# Designing an antibody Fv against Si:rp71-1c10.11

The target, Si:rp71-1c10.11 from Astyanax mexicanus (possibly one domain of it): AQALKCKHCSDIQKMPPYCEKTEERECSIGSNKCITIDFAKPAGQVRRCATHRECEDKVPSQVQIHCCDEDLCN

The starting antibody Fv: VH: EVQLVESGGGLVQPGGSLRLSCAASGYTFSRYSINWVRQAPGKGLEWVGRIYPYNGTTQYSGKFKGRFTISADTSKNTAYLQMNSLRAEDTAVYYCARLDPYISGGADVWGQGTLVTVSS VL: DIQMTQSPSSLSASVGDRVTITCRSSQSLLDSSGNNRLEWYQQKPGKAPKLLIYKASNLESGVPSRFSGSGSGTDFTLTISSLQPEDFATYYCFQRIGATFTFGQGTKVEIK

Numbering is sequential along each chain, not by an antibody scheme. The site centres on the target's C-terminal loop, Asp69 to Asn74, which begins with three acidic residues. Neighbouring strands, a helix carrying Glu56 and Gln2 near the N-terminus complete it.

Nothing here is measured: all structures and binding outcomes are computed. Each variant is built on and compared with the best design so far, called the template.

## 1. Heavy-chain Ser104→Asn

Ser104, in CDR-H3, hydrogen-bonds to target Asp69. How does asparagine look here?

Result: Unremarkable, with predicted binding about the same. Asn104 makes no lasting contact, and heavy-chain Tyr102 loses its backbone hydrogen bond to target Lys33. The serine's bond appears dispensable. The template stays.

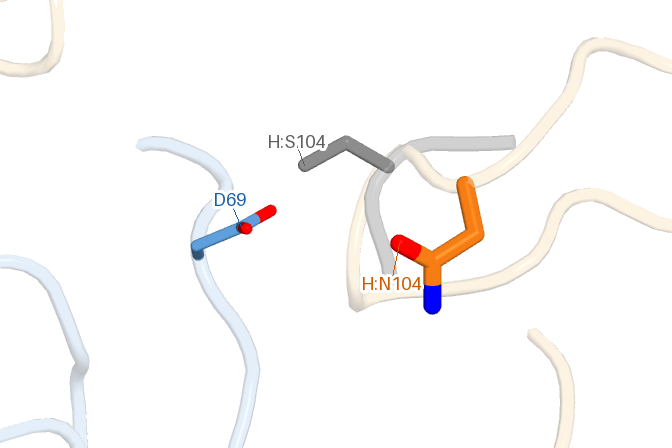
Heavy-chain Ser104→Asn beside target Asp69, with the old side chain gray, the new one orange and the target blue. Here and below, any dashes link polar atoms that lie close in one sampled model; the text follows the consensus of the predictions, so the two can differ.

## 2. Heavy-chain Ser104→Lys

Does replacing the same serine with a positively charged lysine improve complementarity with target Asp69?

Result: No, modelled binding is essentially unchanged. The hydrogen bond goes and no salt bridge replaces it, perhaps because the flexible lysine favors solvent. Serine stays.

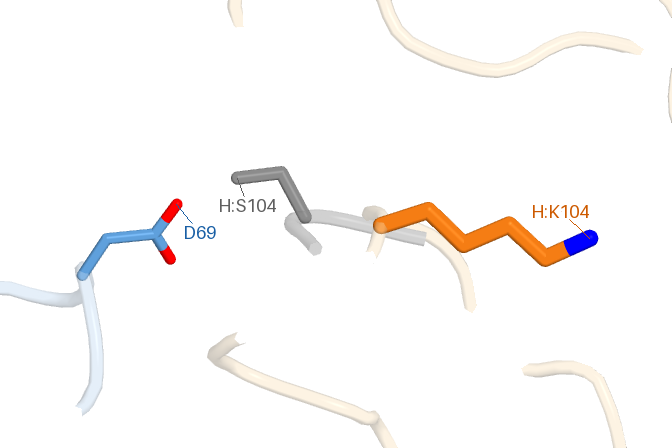
Heavy-chain Ser104→Lys beside target Asp69.

## 3. Heavy-chain Pro101→Val and light-chain Gly98→Ser

Pro101, in CDR-H3, rests against target Cys68 and shares a backbone hydrogen bond with Asp69. Gly98, in CDR-L3, grazes target Asp71. Do these replacements cost anything?

Result: No cost; predicted binding holds. Val101 keeps both contacts, Ser98 still grazes Asp71, and heavy-chain Tyr102 gains packing against target His52. The pair seems tolerated but is not carried forward.

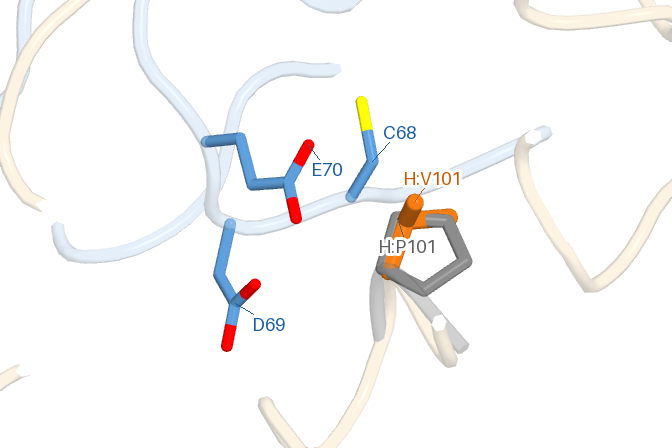
Heavy-chain Pro101→Val with target Cys68, Asp69 and Glu70.

## 4. Light-chain Gln27→Asn

Gln27, in CDR-L1, only brushes target Gln2. How does a shorter amide look?

Result: Neutral, with little change in computed binding. Asn27 loses the contact, which probably contributes little. The template is unchanged.

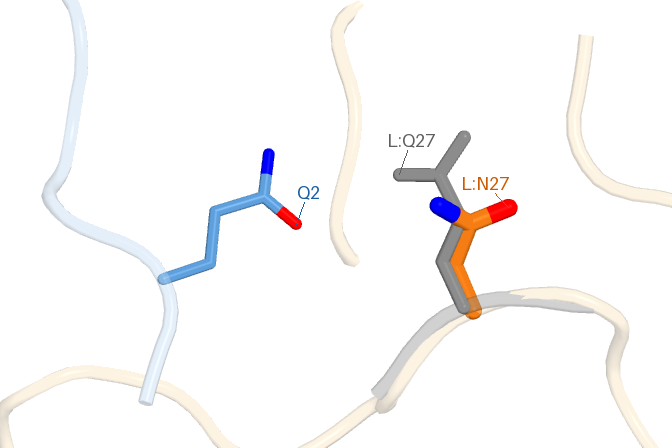
Light-chain Gln27→Asn near target Gln2.

## 5. Light-chain Ala99→Gln

Ala99, in CDR-L3, lightly touches target Asp71 and Leu72. Does the longer glutamine improve the fit?

Result: No, predicted binding stays level. Gln99 packs against both residues, but heavy-chain Thr57 loses its hydrogen bond to the backbone of target Asn74. Gain and loss may cancel, and alanine stays.

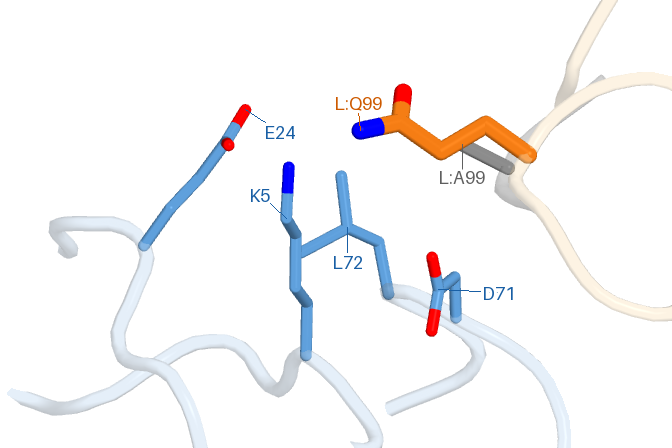
Light-chain Ala99→Gln with target Lys5, Glu24, Asp71 and Leu72.

## 6. Heavy-chain Ile103→Arg

Ile103, in CDR-H3, has no stable contact with the target. Does arginine cost anything?

Result: No, binding is expected to hold. Arg103 finds no partner either, so its charge seems to go unused despite the acidic site. Heavy-chain Thr57 again loses its bond to target Asn74. The template stays.

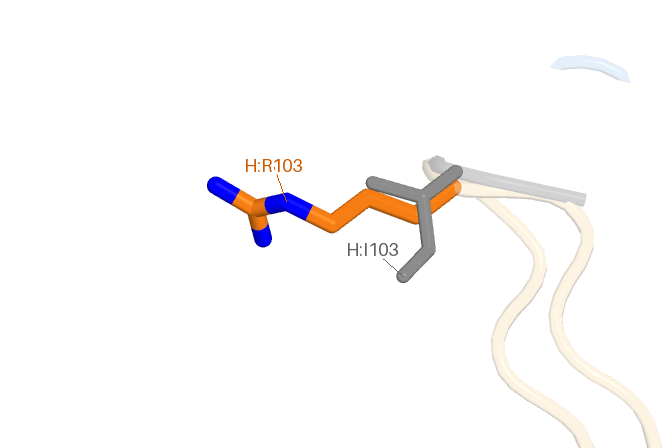
Heavy-chain Ile103→Arg, with no target residue close enough to draw.

## 7. Heavy-chain Ser104→Thr

Threonine keeps the hydroxyl that Ser104 offers target Asp69 and adds a methyl group. How does it look?

Result: Unremarkable; modelled binding is much the same. Thr104 loses the bond, while heavy-chain Asn55 gains one to target Thr36. Serine stays, though its side chain again appears optional.

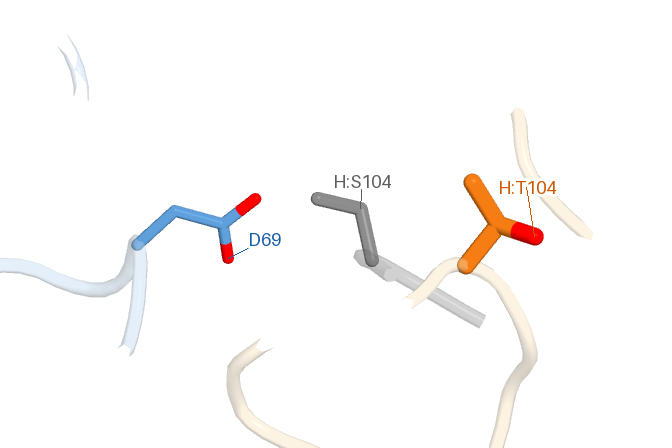
Heavy-chain Ser104→Thr beside target Asp69.

## 8. Heavy-chain Pro101→Ser

Pro101 lies against target Cys68 and pairs its backbone with that of Asp69. Does serine improve complementarity?

Result: Yes, predicted binding improves. Ser101 gives up the Cys68 packing but keeps the backbone bond, and the backbone of heavy-chain Ser104 now also bonds to target Asp69. A small residue without proline's ring may let the loop settle around that aspartate. This variant becomes the template.

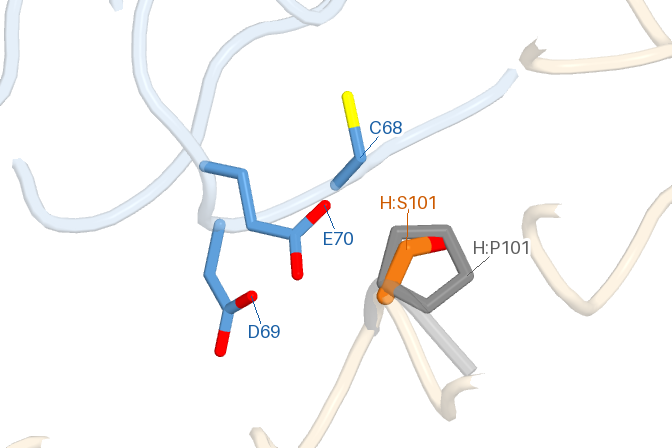
Heavy-chain Pro101→Ser with target Cys68, Asp69 and Glu70.

## 9. Heavy-chain Asn55→Trp

Asn55, in CDR-H2, hydrogen-bonds to the backbone of target Cys73 and leans on Asn74. Does tryptophan cost anything?

Result: Yes, predicted binding falls sharply. The complex cannot be modelled reliably, so the new contacts are unknown. The bulky indole probably cannot fit where a small amide meets the target's C-terminus. Asparagine stays.

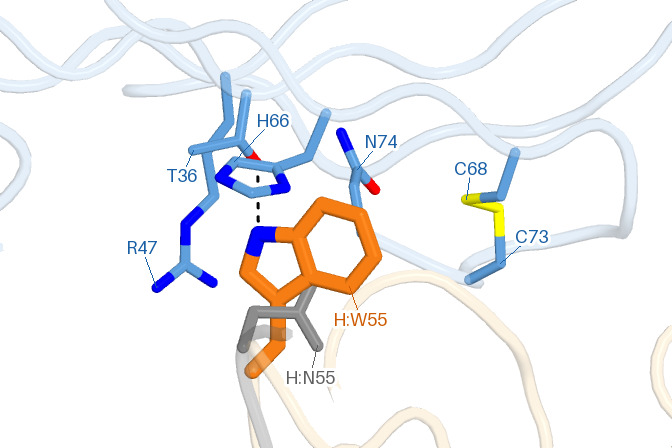
Heavy-chain Asn55→Trp with target Thr36, Arg47, His66, Cys68, Cys73 and Asn74.

## 10. Heavy-chain Arg31→Asn and Thr57→Ser

Arg31, in CDR-H1, makes no lasting contact. Thr57, in CDR-H2, packs against target Cys73 and bonds to the Asn74 backbone. How does this pair of replacements look?

Result: Promising: computed binding improves. Asn31 grazes target His66. Ser57 keeps the Asn74 bond and trades the Cys73 packing for a hydrogen bond to target Lys7, while heavy-chain Tyr54 gains one to target Gln64. The wider polar network may explain the gain, but neither replacement can be credited alone. Both enter the template.

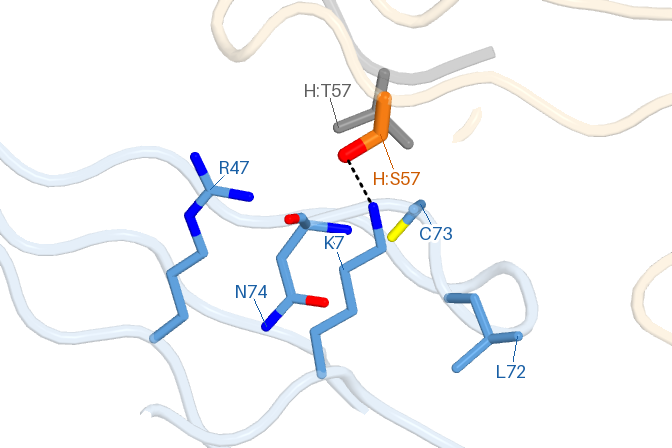
Heavy-chain Thr57→Ser with target Lys7, Arg47, Leu72, Cys73 and Asn74.

## 11. Heavy-chain Leu99→Ala

Leu99, at the base of CDR-H3, has no stable target contact. Does the smaller alanine improve the fit?

Result: Yes, modelled binding improves, although Ala99 makes no contact either. Light-chain Arg96 gains packing against target Glu70 as light-chain Phe101 loses it, and heavy-chain Tyr54 stops packing against target Gln64. The effect is presumably indirect, perhaps giving nearby loops room to adjust. Ala99 joins the template.

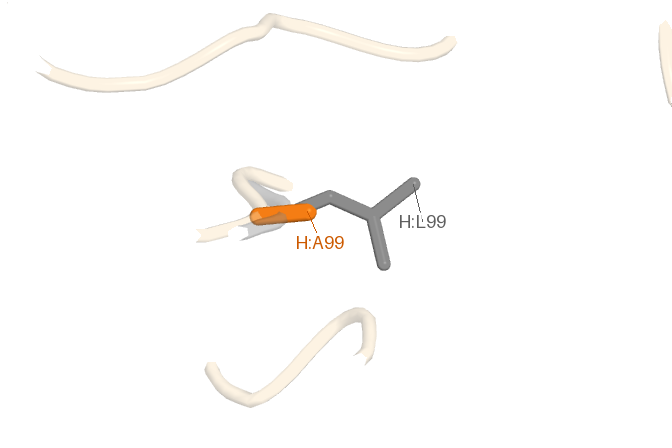
Heavy-chain Leu99→Ala, with no target residue close enough to draw.

## 12. Heavy-chain Tyr54→Leu

Tyr54, in CDR-H2, lies against target Thr36 and His66 and hydrogen-bonds to Asp38 and Gln64. Does leucine carry a cost?

Result: Yes, much of the predicted binding is lost. Leu54 keeps only the His66 contact. Heavy-chain Asn55 also loses its bond to target Thr36, and light-chain Arg37 its packing against target Asp69. This polar strand surface seems to suit a flat ring with a hydroxyl, and leucine offers neither. Tyrosine stays.

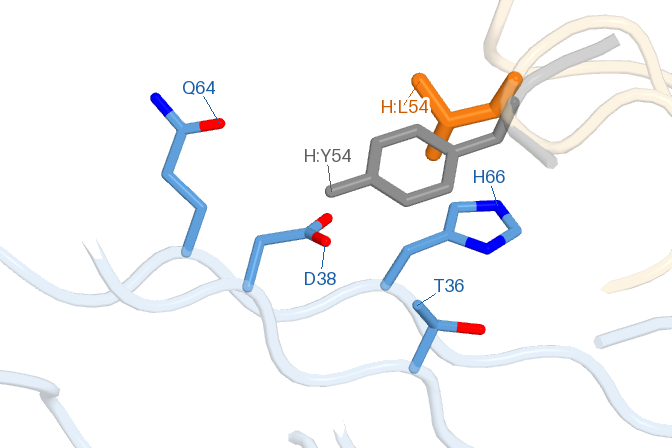
Heavy-chain Tyr54→Leu with target Thr36, Asp38, Gln64 and His66.

## 13. Light-chain Thr100→Ser

Thr100, in CDR-L3, does not steadily touch the target. How does serine look?

Result: Poor; computed binding deteriorates. Ser100 makes no contact, and heavy-chain Tyr54 regains packing against target Gln64, so the contacts do not explain the loss. Threonine stays.

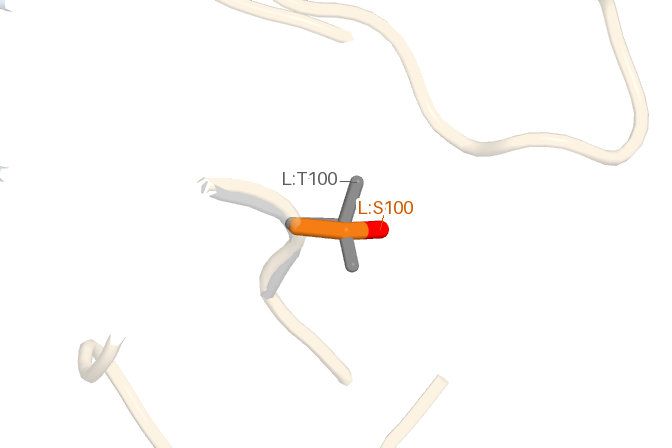
Light-chain Thr100→Ser, with no target residue close enough to draw.

## 14. Heavy-chain Gly105→Thr

Gly105, in CDR-H3, has no lasting target contact. Does adding threonine's side chain improve complementarity?

Result: No, predicted binding hardly moves. Thr105 seems to be accommodated without engaging the target. The template is unchanged.

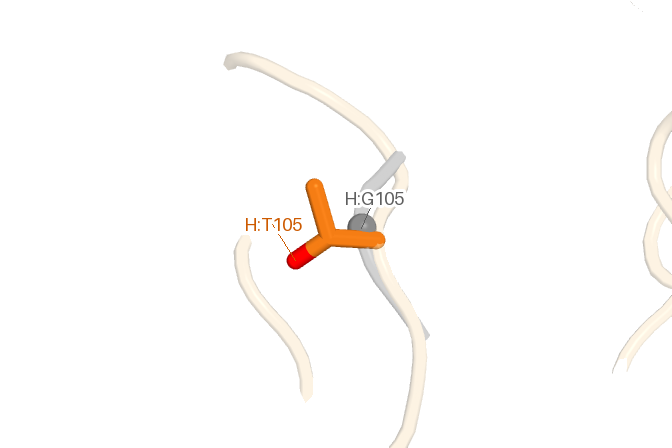
Heavy-chain Gly105→Thr, with no target residue close enough to draw.

## 15. Heavy-chain Ser101→Ile

Ser101 shares a backbone hydrogen bond with target Asp69. Does isoleucine cost anything?

Result: Yes, predicted binding drops steeply, and no trustworthy arrangement of the complex emerges. Isoleucine may crowd the backbone pairing. Branching alone is an unlikely cause, since the smaller valine matches proline in variant 3, albeit on an earlier template and with a second replacement. Serine stays.

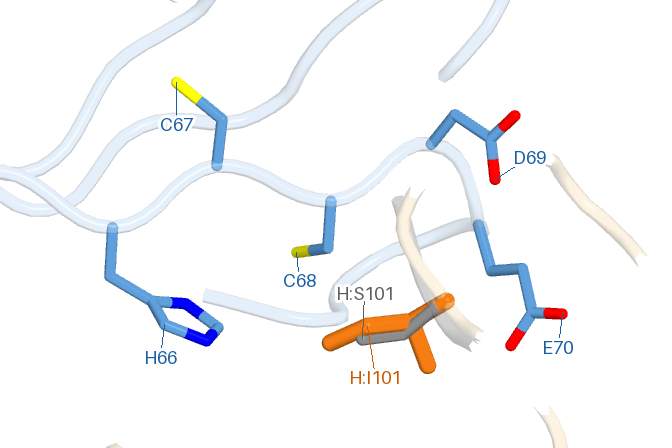
Heavy-chain Ser101→Ile, overlaid on the template's pose, with target His66 through Glu70.

## 16. Heavy-chain Asn55→His and light-chain Arg37→His

Asn55 bonds to target Thr36 and the Cys73 backbone, and touches Asn74. Arg37, in CDR-L1, holds target Asp69 through a salt bridge, packing and a hydrogen bond to its backbone. How do histidines look in their places?

Result: Very poor; modelled binding deteriorates greatly, with no reliable structure to inspect. Histidine is bulkier than asparagine and, being short and mostly neutral, a weak substitute for arginine. Either replacement or both could be responsible, and neither is kept.

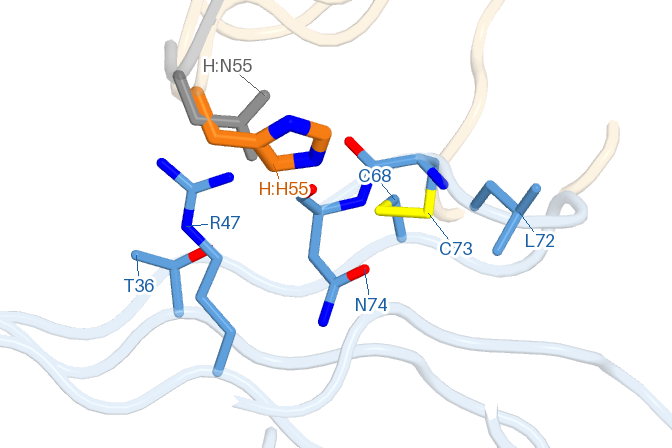
Heavy-chain Asn55→His, overlaid on the template's pose, with target Thr36, Arg47, Cys68, Leu72, Cys73 and Asn74.

## 17. Light-chain Ser28→Leu and Leu30→Tyr

In CDR-L1, Ser28 brushes target Gln2 and Leu30 pairs with it backbone to backbone. Do these larger side chains improve the fit?

Result: No, predicted binding is far worse. Tyr30 keeps the backbone bond, Leu28 makes no stable contact, and heavy-chain Asn55 loses its bond to target Thr36. These modest changes do not readily explain so large a drop, and the two replacements cannot be separated. The template stays.

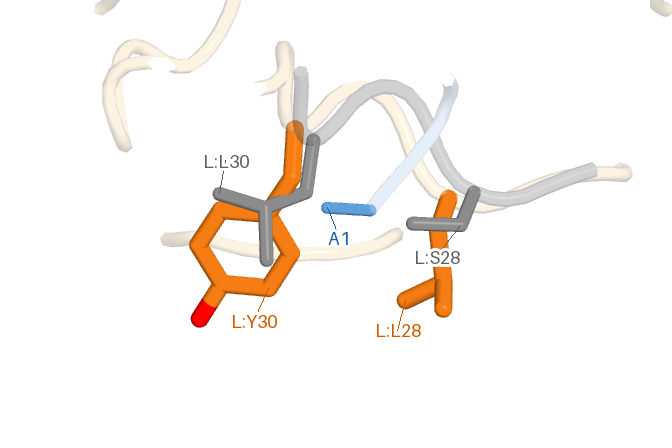
Light-chain Ser28→Leu and Leu30→Tyr near target Ala1.

## 18. Light-chain Gly98→Asp

Gly98 lightly touches target Gln2 and Asp71. Does aspartate cost anything?

Result: Yes, computed binding suffers badly, and the Fv cannot be placed with confidence. Serine is tolerated here in variant 3, which suggests that the trouble is aspartate's greater size or its repulsion of target Asp71. Glycine stays.

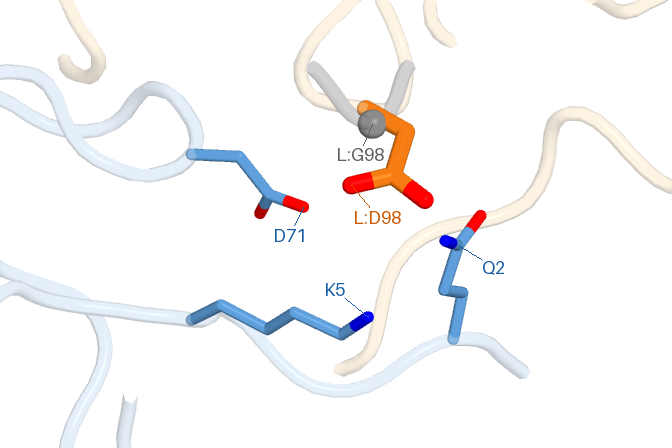
Light-chain Gly98→Asp, overlaid on the template's pose, with target Gln2, Lys5 and Asp71.

## Which design comes out best?

Variant 11 does, carrying heavy-chain Arg31→Asn, Thr57→Ser, Leu99→Ala and Pro101→Ser. It is predicted to bind far better than the starting design, though confidence in its modelled interface is only moderate.

Its sequence: VH: EVQLVESGGGLVQPGGSLRLSCAASGYTFSNYSINWVRQAPGKGLEWVGRIYPYNGSTQYSGKFKGRFTISADTSKNTAYLQMNSLRAEDTAVYYCARADSYISGGADVWGQGTLVTVSS VL: DIQMTQSPSSLSASVGDRVTITCRSSQSLLDSSGNNRLEWYQQKPGKAPKLLIYKASNLESGVPSRFSGSGSGTDFTLTISSLQPEDFATYYCFQRIGATFTFGQGTKVEIK

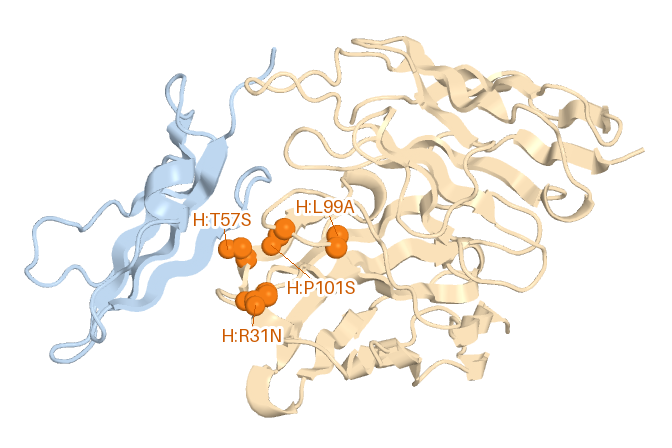
The whole final complex, with the target pale blue, the binder pale orange and side chains that differ from the start as orange spheres.

## What does this target want from a binder?

The predictions favor positive charges and hydrogen-bond donors placed directly against the target's acidic loop. Light-chain Arg37 and heavy-chain Ser101 and Ser104 meet target Asp69. Light-chain Arg96 and heavy-chain Tyr52 meet target Glu70, and heavy-chain Arg50 bonds to the backbone of target Asp71.

On the flanks, heavy-chain Tyr54 brings a ring and a hydroxyl to the target's strands, heavy-chain Tyr102 covers the helix, and the backbones of light-chain Leu30 and Ser32 hold target Gln2. Of these arginines and tyrosines, only Tyr54 is tested alone, so the others' roles rest mainly on modelled contacts.

The predictions also favor compact residues in the heavy chain: asparagine at 55, alanine at 99, serine at 101, and Ser57 together with Asn31. Heavy-chain positions 103 to 105 tolerate the replacements tried but gain nothing from them.

They argue against bulk at heavy-chain 55 or 101, leucine at heavy-chain 54, an acid at light-chain 98 and serine at light-chain 100. They also disfavor the paired histidines at heavy-chain 55 and light-chain 37, and enlarging light-chain 28 and 30 together.